A binder for this site on the protein-export protein SecB has to reconcile two kinds of chemistry. Greasy side chains lie among acidic and basic ones, on a surface made of helices, a stretch of strand and loops near the N-terminus, so covering a hydrophobic patch also means approaching a charge.

The target sequence is: MPAPAPESGQDENAPRLQILAQYVRDLSFENPGAPNFRLPEGEQPEMKISISVDVRESQGDNKISEVGLKINATLAHKDAKLFIAEMDYTGLVQLENIPEDNKRPILLVEVPRQLFPFARKILHDVTRDGGWPPVLLDPIDFMQLYRAEQEKKAKEQNSQALPDLPNV

The starting binder, a nanobody, is: QVQLVESGGGLVQPGGSLRLSCVASGFTLSNYAMNWFRQAPGKEREFVAGVFEYPEFIYYADSVKGRFTVSRDDAKNTVYLQMNSLKPEDTGVYYCKRLSNPPSNDLWGQGTQVTVSS

Modelled complex:
């Protein structure tokens, strides 16, 4: 039994996520440790990496959002910075027929999962080009990251509860 | 040869259960969101259930919530639709669909008939 070719109107209530474009929104690399940095024998520099996801909705139309995968990597020894890499790798995302309360979880989990391999390569390349052993990020569980941020927000809301009744 | 083949349809009594399978050939299922649709005679095709690449994102039409379960087994290149507590209004041809980028590359299966009748 052959299936007829569907028209676009027949799936108008089906959920869809589409990444329309991807781009480096911001990339900075500072390399104060070059060219002659030397560590004292037996000492190791320390790496600090932070990863976050930012959602920026377009004005007047909430079907399209920017999702920025933000990565900061700093190599330091004591109080001397050796390099600082900061990037915002962004996807332009369209959501259709997604329940309102599910839109942010998809944008904060599924989109950065798809963006991550590209951001990972950019960080690898810029640190290598900076004359360092390249930084290659381990895989990230963006669902776990999302759940941890939701737990943090719940604790902040409970600690900030104030009475609404006026004194006058 | 890129295709989707549904199976597992049949005749079942009201209150019964069926499990539909959708086997993908010629591409890797894990790279795509997958939907199930159905079409009753004389009606427009309607969304039933969907699962994104990240399997925690699962969506159901209101008419099937709590009765149907969609799942994916990417190792077998297969999507399933478990249908429980079937009703006569669930009767129709069930299709799986691969969501593609751009949408003009979306892929439909051939469909499998489900009939719920006493």
């Amino acid at each position: 039994m052959p299936a007829p070719a569907p028209e676009s109107g027949q799936d108008e209530n089906a959920p869809r996520l589409q990444i329309l474009a991807q781009y480096v929104r911001d990339l900075s690399f500072e390399n104060p440790g070059a060219p002659n940095f030397r560590l004292p024998e037996g000492e190791q520099p320390e790496m600090k990496i932070s990863i976050s996801v930012d959602v920026r909705e377009s004005q007047g139309d909430n079907k399209i959002s920017e999702v920025g995968l933000k990565i900061n990597a700093t190599l330091a020894h004591k109080d001397a910075k050796l390099f600082i890499a900061e990037m915002d790798y962004t996807g332009l995302v369209q959501l259709e027929n997604i329940p309102e309360d599910n839109k942010r979880p998809i944008l904060l989990v599924e989109v950065p999962r798809q963006l991550f391999p590209f951001a990972r390569k950019i960080l690898h390349d810029v640190t290598r080009d900076g004359g360092w052993p390249p930084v290659l990020l381990d895989p990230i569980d963006f669902m776990q990251l999302y759940r941890a941020e939701q737990e943090k927000k719940a604790k902040e809301q409970n600690s900030q509860a104030l009475p609404d009744l006026p004194n006058v | 040869q890129v295709q989707l083949v549904e199976s597992g349809g049949g005749l079942v009594q009201p209150g019964g259960s069926l499990r539909l399978s959708c086997v993908a050939s010629g591409f890797t299922l894990s790279n795509y969101a997958m939907n199930w649709f159905r079409q009753a005679p004389g009606k427009e095709r309607e969304f039933v259930a969907g699962v994104f690449e990240y399997p925690e994102f699962i969506y159901y039409a209101d008419s099937v919530k709590g009765r149907f379960t969609v799942s994916r087994d990417d190792a077998k290149n297969t999507v399933y639709l478990q249908m429980n507590s079937l009703k006569p209004e669930d009767t129709g041809v069930y299709y799986c669909k691969r969501l593609s980028n751009p949408p003009s590359n979306d892929l439909w299966g051939q469909g499998t008939q489900v009939t719920v009748s006493s």

Both chains are numbered sequentially, with no antibody numbering scheme. All structures here are computed, so every effect on binding is a prediction and none is a measurement. Each candidate carries a swap in the nanobody and is compared with the reference, the best design up to that point.

We begin with Phe57→Ile in CDR2, and the candidate scores far below the starting design. Phe57 lies against Pro105, Ile106, Val109 and Met143, a hydrophobic patch on the target's helices. With isoleucine there is no reliable pose to inspect, but I suspect that a smaller, branched side chain cannot cover what the flat ring does.

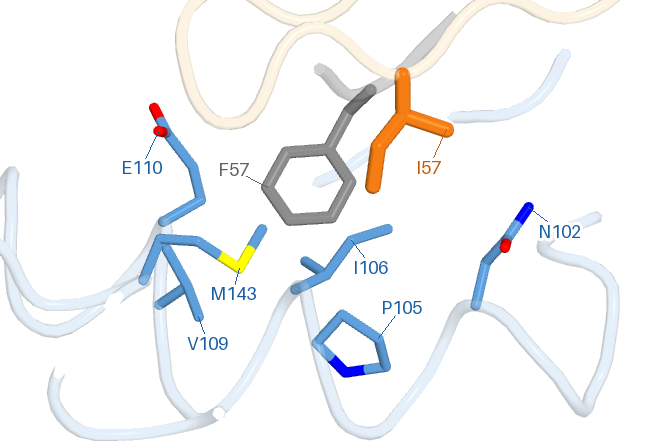
Phe57→Ile near target Pro105, Ile106, Val109 and Met143, with the old side chain gray, the new one orange and target residues blue. Each close-up shows one of several predicted models, with close polar atoms joined by dashes; the text follows the consensus of the predictions, so the two can differ.

With Tyr54→Glu, also in CDR2, the modelled interface improves. The tyrosine rests on the target's Val109, Arg113 and Met143, and its backbone hydrogen-bonds to Glu110. Glutamate keeps the backbone bond and the Met143 contact, while framework Arg45 picks up the target's Pro6. An acid may suit the neighbourhood of Arg113, though this model shows no salt bridge between them. Glu54 goes into the reference.

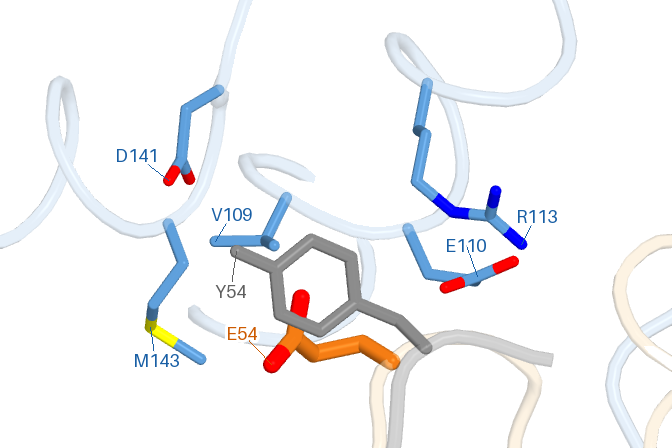
Tyr54→Glu with target Val109, Glu110, Arg113 and Met143.

Shortening that side chain, Glu54→Asp, gives a candidate predicted to bind more weakly. The backbone bond survives and the nanobody's Tyr59 gains a contact with target Ile98, but aspartate no longer reaches Met143 and its charge sits close to the target's Glu110. An acid here apparently needs enough length to keep its carboxylate clear of that neighbour.

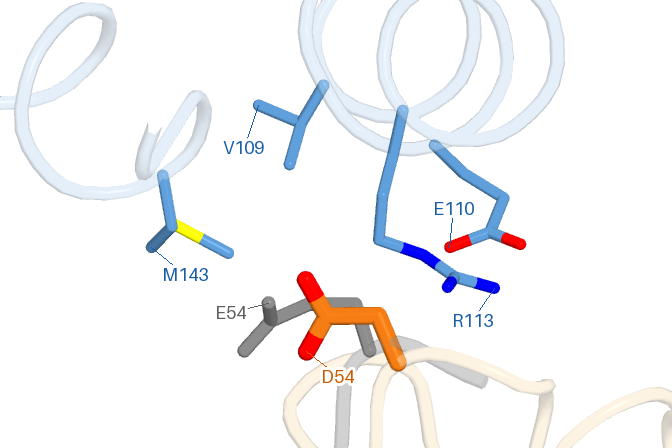
Glu54→Asp with target Val109, Glu110, Arg113 and Met143.

Phe52→Tyr makes the modelled interface deteriorate sharply. This CDR2 ring nestles among the target's Pro15, Arg16, Leu17 and Ile98. Tyrosine hydrogen-bonds to the Leu17 backbone and touches Glu110, but keeps only Leu17 of its old partners, and the nanobody's Tyr59 comes off target Ile106. Accommodating the hydroxyl seems to cost more in packing than the new bond repays.

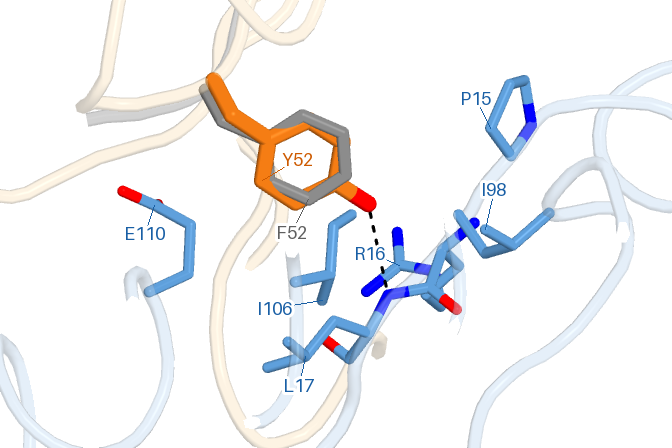
Phe52→Tyr among target Pro15, Arg16, Leu17, Ile98 and Glu110.

In CDR3, Asn101→Phe is expected to be a much weaker binder. In the reference, the asparagine only grazes Gln18 and Ile19 on the target's strand. The phenylalanine candidate yields no trustworthy pose, so the cause cannot be read from its contacts.

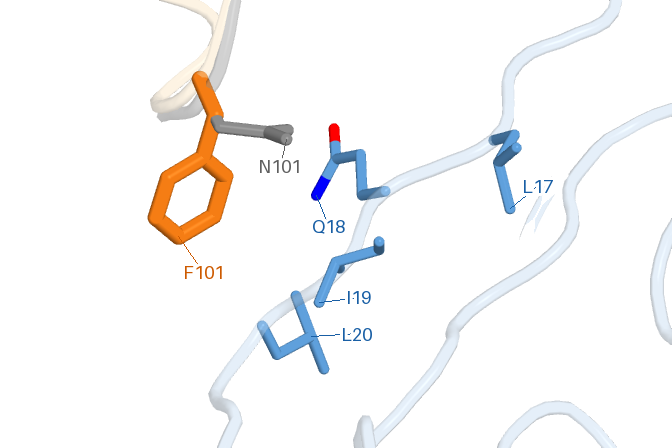
Asn101→Phe beside target Leu17, Gln18, Ile19 and Leu20.

At the same position, Asn101→Met scores far below the reference. Methionine does settle against the target's Gln18, which hardly explains the loss. Taking both swaps together, I infer that this strand prefers a compact polar neighbour to a larger hydrophobic one.

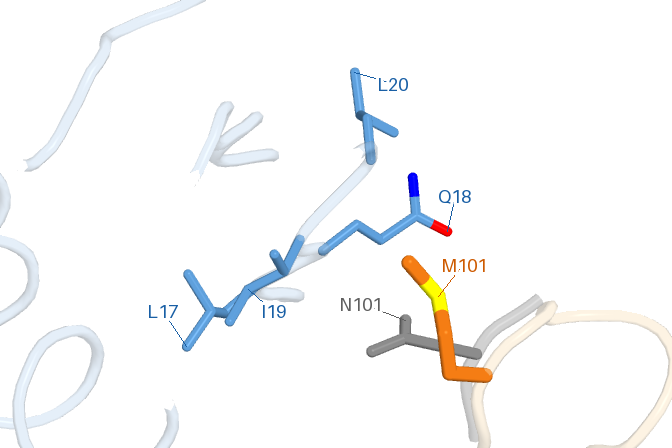
Asn101→Met beside target Gln18 and Ile19.

Pro103→Asn, further along CDR3, is predicted to bind far more weakly. Proline leans on the target's Arg16 and Gln18, whereas asparagine finds no lasting partner. The backbone hydrogen bond from nanobody Ser100 to Arg16 disappears too, suggesting that the rigid proline holds the loop in shape as well as making contact.

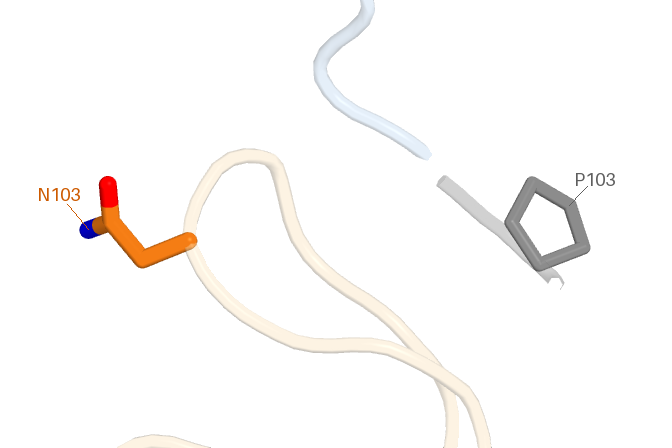
Pro103→Asn, with the old binder superposed on the new pose and no target residue near enough to draw.

The candidate with Asp106→Gly in CDR3 scores far below the reference. The nanobody's Asp106 forms a salt bridge with target Arg16, and glycine removes the charge while probably loosening the backbone. The resulting pose is too uncertain to tell those effects apart.

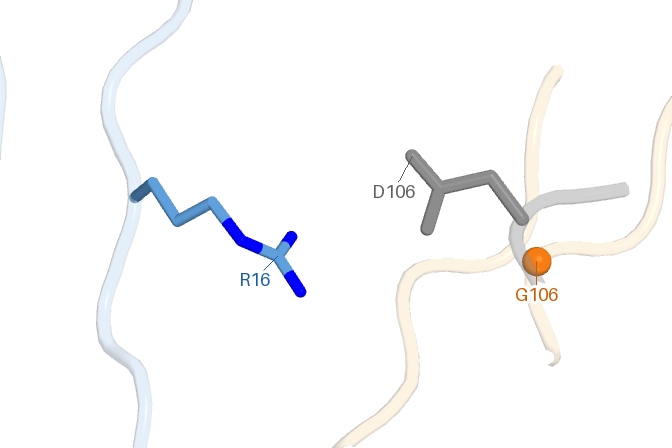
Asp106→Gly with target Arg16.

Back in CDR2, Glu53→Ser is predicted to bind more tightly. The glutamate hydrogen-bonds to the target's Gln114 but presses against Glu110, acid against acid. Serine keeps a backbone bond to Glu110 that is new at this position and also hydrogen-bonds to Glu110 and Arg113, so a likely repulsion gives way to a polar fit.

The neighbouring nanobody residues adjust: Phe52 trades target Pro15 and Arg16 for Glu110, Glu54 reaches Val109, and Tyr59 hydrogen-bonds to Asn102. The reference now carries Ser53 and Glu54.

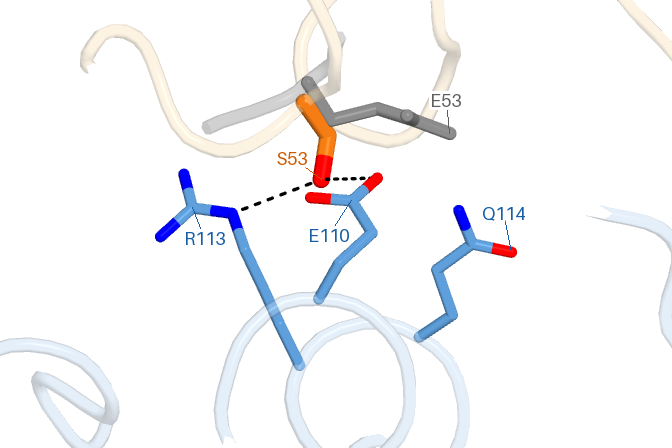
Glu53→Ser with target Glu110, Arg113 and Gln114.

Tyr59→Phe, in the same loop, leaves the modelled interface about as good as before. The ring still covers the target's Pro15, Pro99 and Asn102, losing the hydrogen bond to Asn102 but adding Ile98, and nanobody Phe52 regains Arg16. The hydroxyl looks dispensable, although with no clear gain the reference keeps tyrosine.

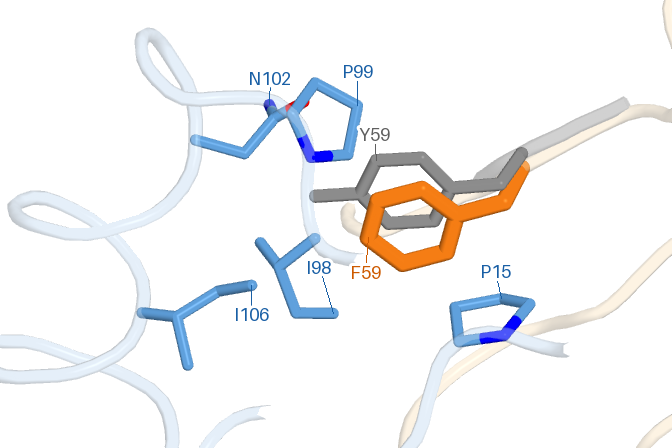
Tyr59→Phe with target Pro15, Ile98, Pro99 and Asn102.

Leu99→Val in CDR3 scores level with the reference and is not adopted. Both side chains lie against the target's Arg16, so the shorter one seems to offer enough nonpolar surface.

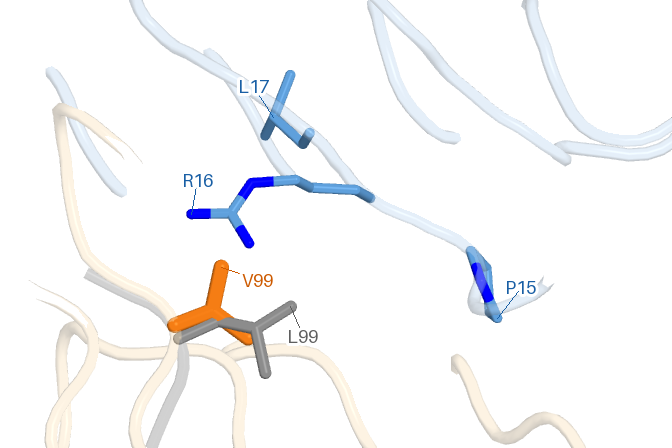
Leu99→Val beside target Pro15, Arg16 and Leu17.

For Tyr59→Leu, predicted binding is essentially unchanged. Leucine retains the target's Pro15 and Pro99 and lets go of Asn102. Elsewhere on the nanobody, Asn35 bonds to the Pro15 backbone and Trp108 meets target Asp11, while Asn101 slips off Ile19. Covering the prolines may be all that position 59 needs to do, with or without a ring. Tyrosine stays.

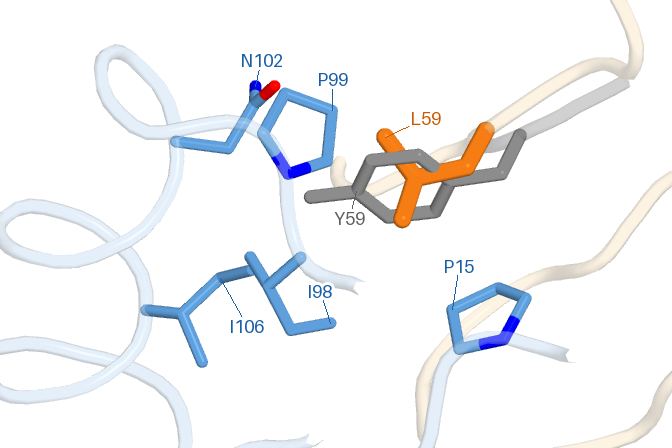
Tyr59→Leu with target Pro15, Pro99 and Asn102.

With Ser53→Gly, the modelled interface deteriorates. The backbone bond to target Glu110 remains, but serine's other hydrogen bonds to Glu110 and Arg113 go. So does the salt bridge that nanobody Glu54 makes with Arg113 in the current reference, and a new backbone bond from nanobody Ser30 to that arginine does not compensate. Serine therefore seems to contribute through its hydroxyl, beyond simply replacing an acid.

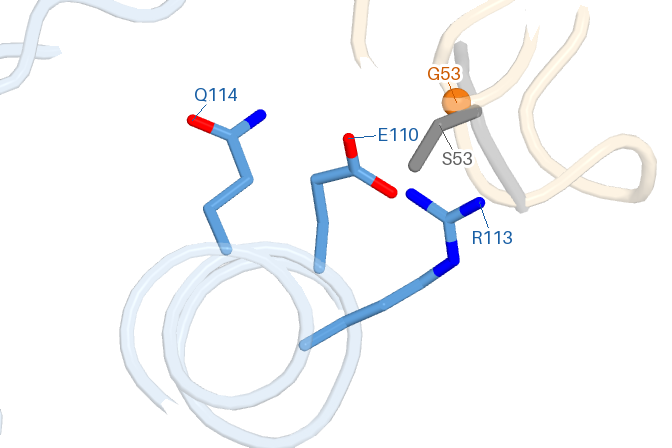
Ser53→Gly with target Glu110, Arg113 and Gln114.

Reversing a charge with Asp106→Arg produces what is expected to be a far weaker binder. The arginine abandons target Arg16 and forms salt bridges with Glu7 and Asp11 in the target's N-terminal stretch. Meanwhile nanobody Leu99 loses Arg16 and Phe52 loses Ile98. Even with nanobody Lys97 no longer near the like charge of Arg16, the new pairings are a poor exchange. Together with the glycine result, this points to the Asp106 bridge as an anchor.

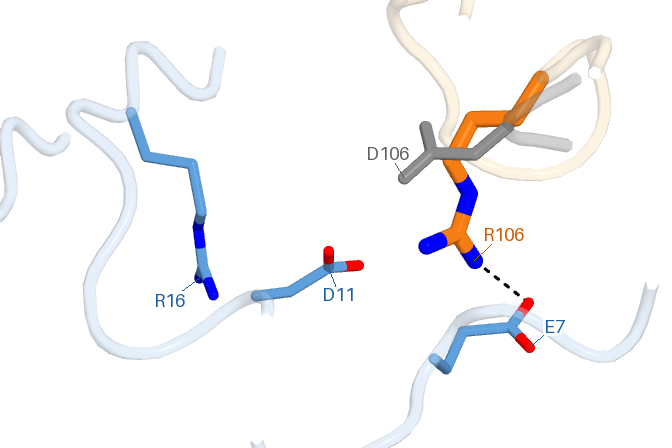
Asp106→Arg with target Glu7, Asp11 and Arg16.

Asn31→Asp in CDR1 scores about the same as the reference, which stands. Asparagine just brushes the target's Gln114, and aspartate has no persistent contact, so the added charge probably lies too far out to matter.

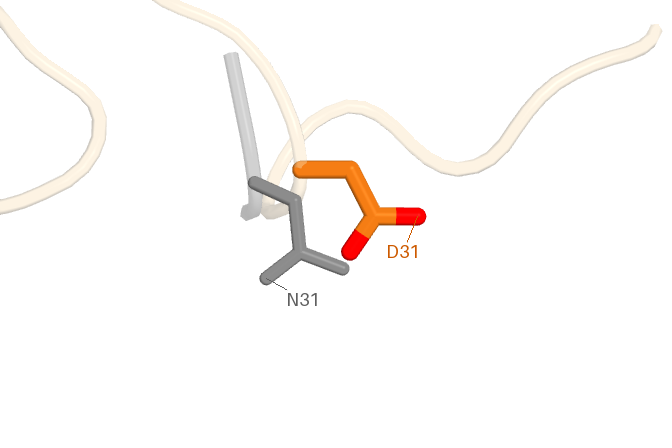
Asn31→Asp, with no target residue close enough to be shown.

The candidate carrying Glu56→Met in CDR2 is predicted to bind more weakly. Both side chains contact the target's Met143, but only glutamate also forms a salt bridge with Arg147. Nanobody Phe52 recovers Arg16, yet the lost charge pair appears to count for more.

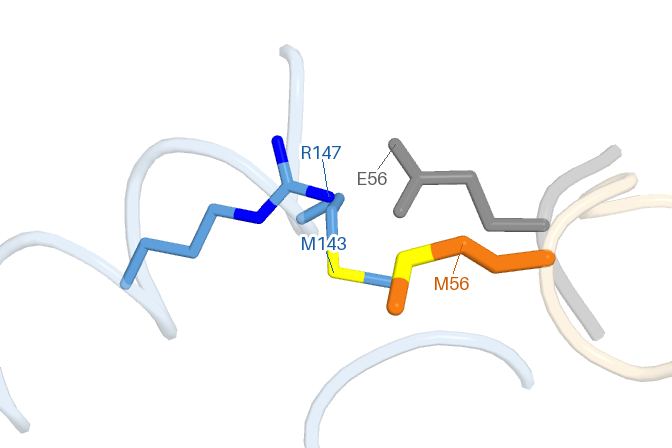
Glu56→Met with target Met143 and Arg147.

Ser30→Thr in CDR1 makes no appreciable difference to the modelled interface and is not carried forward. Serine only skims the target's Arg113 and threonine holds no stable contact, as one would expect at the rim of the site.

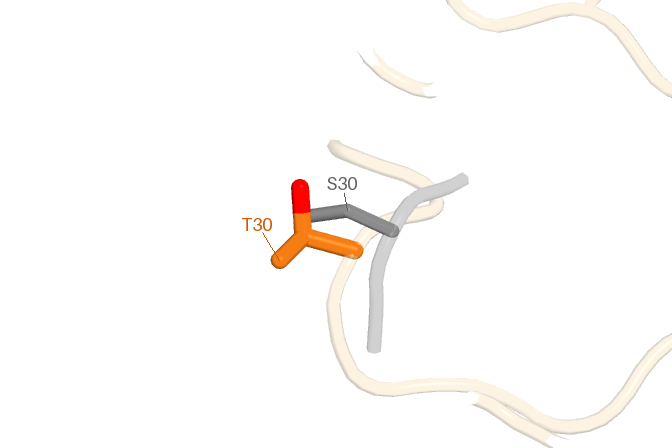
Ser30→Thr, with no target residue within drawing range.

The best design of the run is thus Glu53→Ser + Tyr54→Glu. It scores far above the start, and its predicted interface carries moderate confidence.

Its sequence is: QVQLVESGGGLVQPGGSLRLSCVASGFTLSNYAMNWFRQAPGKEREFVAGVFSEPEFIYYADSVKGRFTVSRDDAKNTVYLQMNSLKPEDTGVYYCKRLSNPPSNDLWGQGTQVTVSS

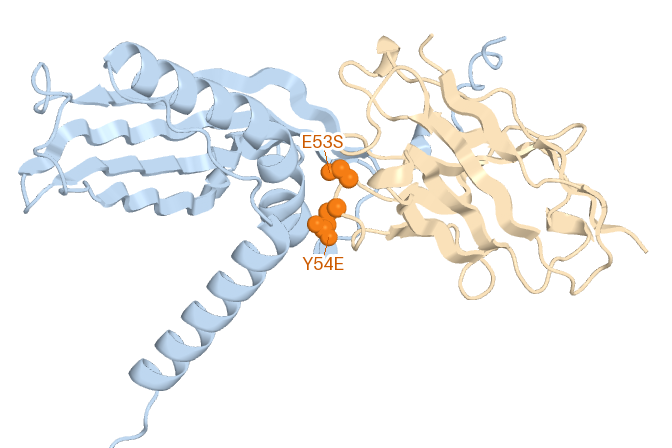
The whole final complex, with SecB pale blue, the nanobody pale orange and the side chains that differ from the start as orange spheres.

Against the target's helices, the predictions favor a CDR2 that combines hydrophobic cover with well-placed polar groups. Phe57 spans the target's Pro105, Ile106, Val109 and Met143, and Phe52 lies on Ile98, Ile106 and Glu110. Position 53 does best with a small hydroxyl side chain that bonds to target Glu110 and Arg113. Glutamates at 54 and 56 are long enough to lie on Met143 while pairing with Arg113 and Arg147, respectively.

Along the target's strand, the models favor a CDR3 organised around Arg16, with Asp106 supplying the opposite charge, Pro103 supporting the loop and its Ser100 backbone bond, and a compact polar Asn101 beside target Ile19. There is latitude at nanobody position 59, where tyrosine, phenylalanine and leucine all serve, and for the conservative swaps tried at 99, 30 and 31. The things to avoid are an acid crowding target Glu110, a hydroxyl on the ring at 52, isoleucine in place of the ring at 57, hydrophobic bulk at 101, and loss of Pro103, the Ser53 hydroxyl or the acids at 56 and 106.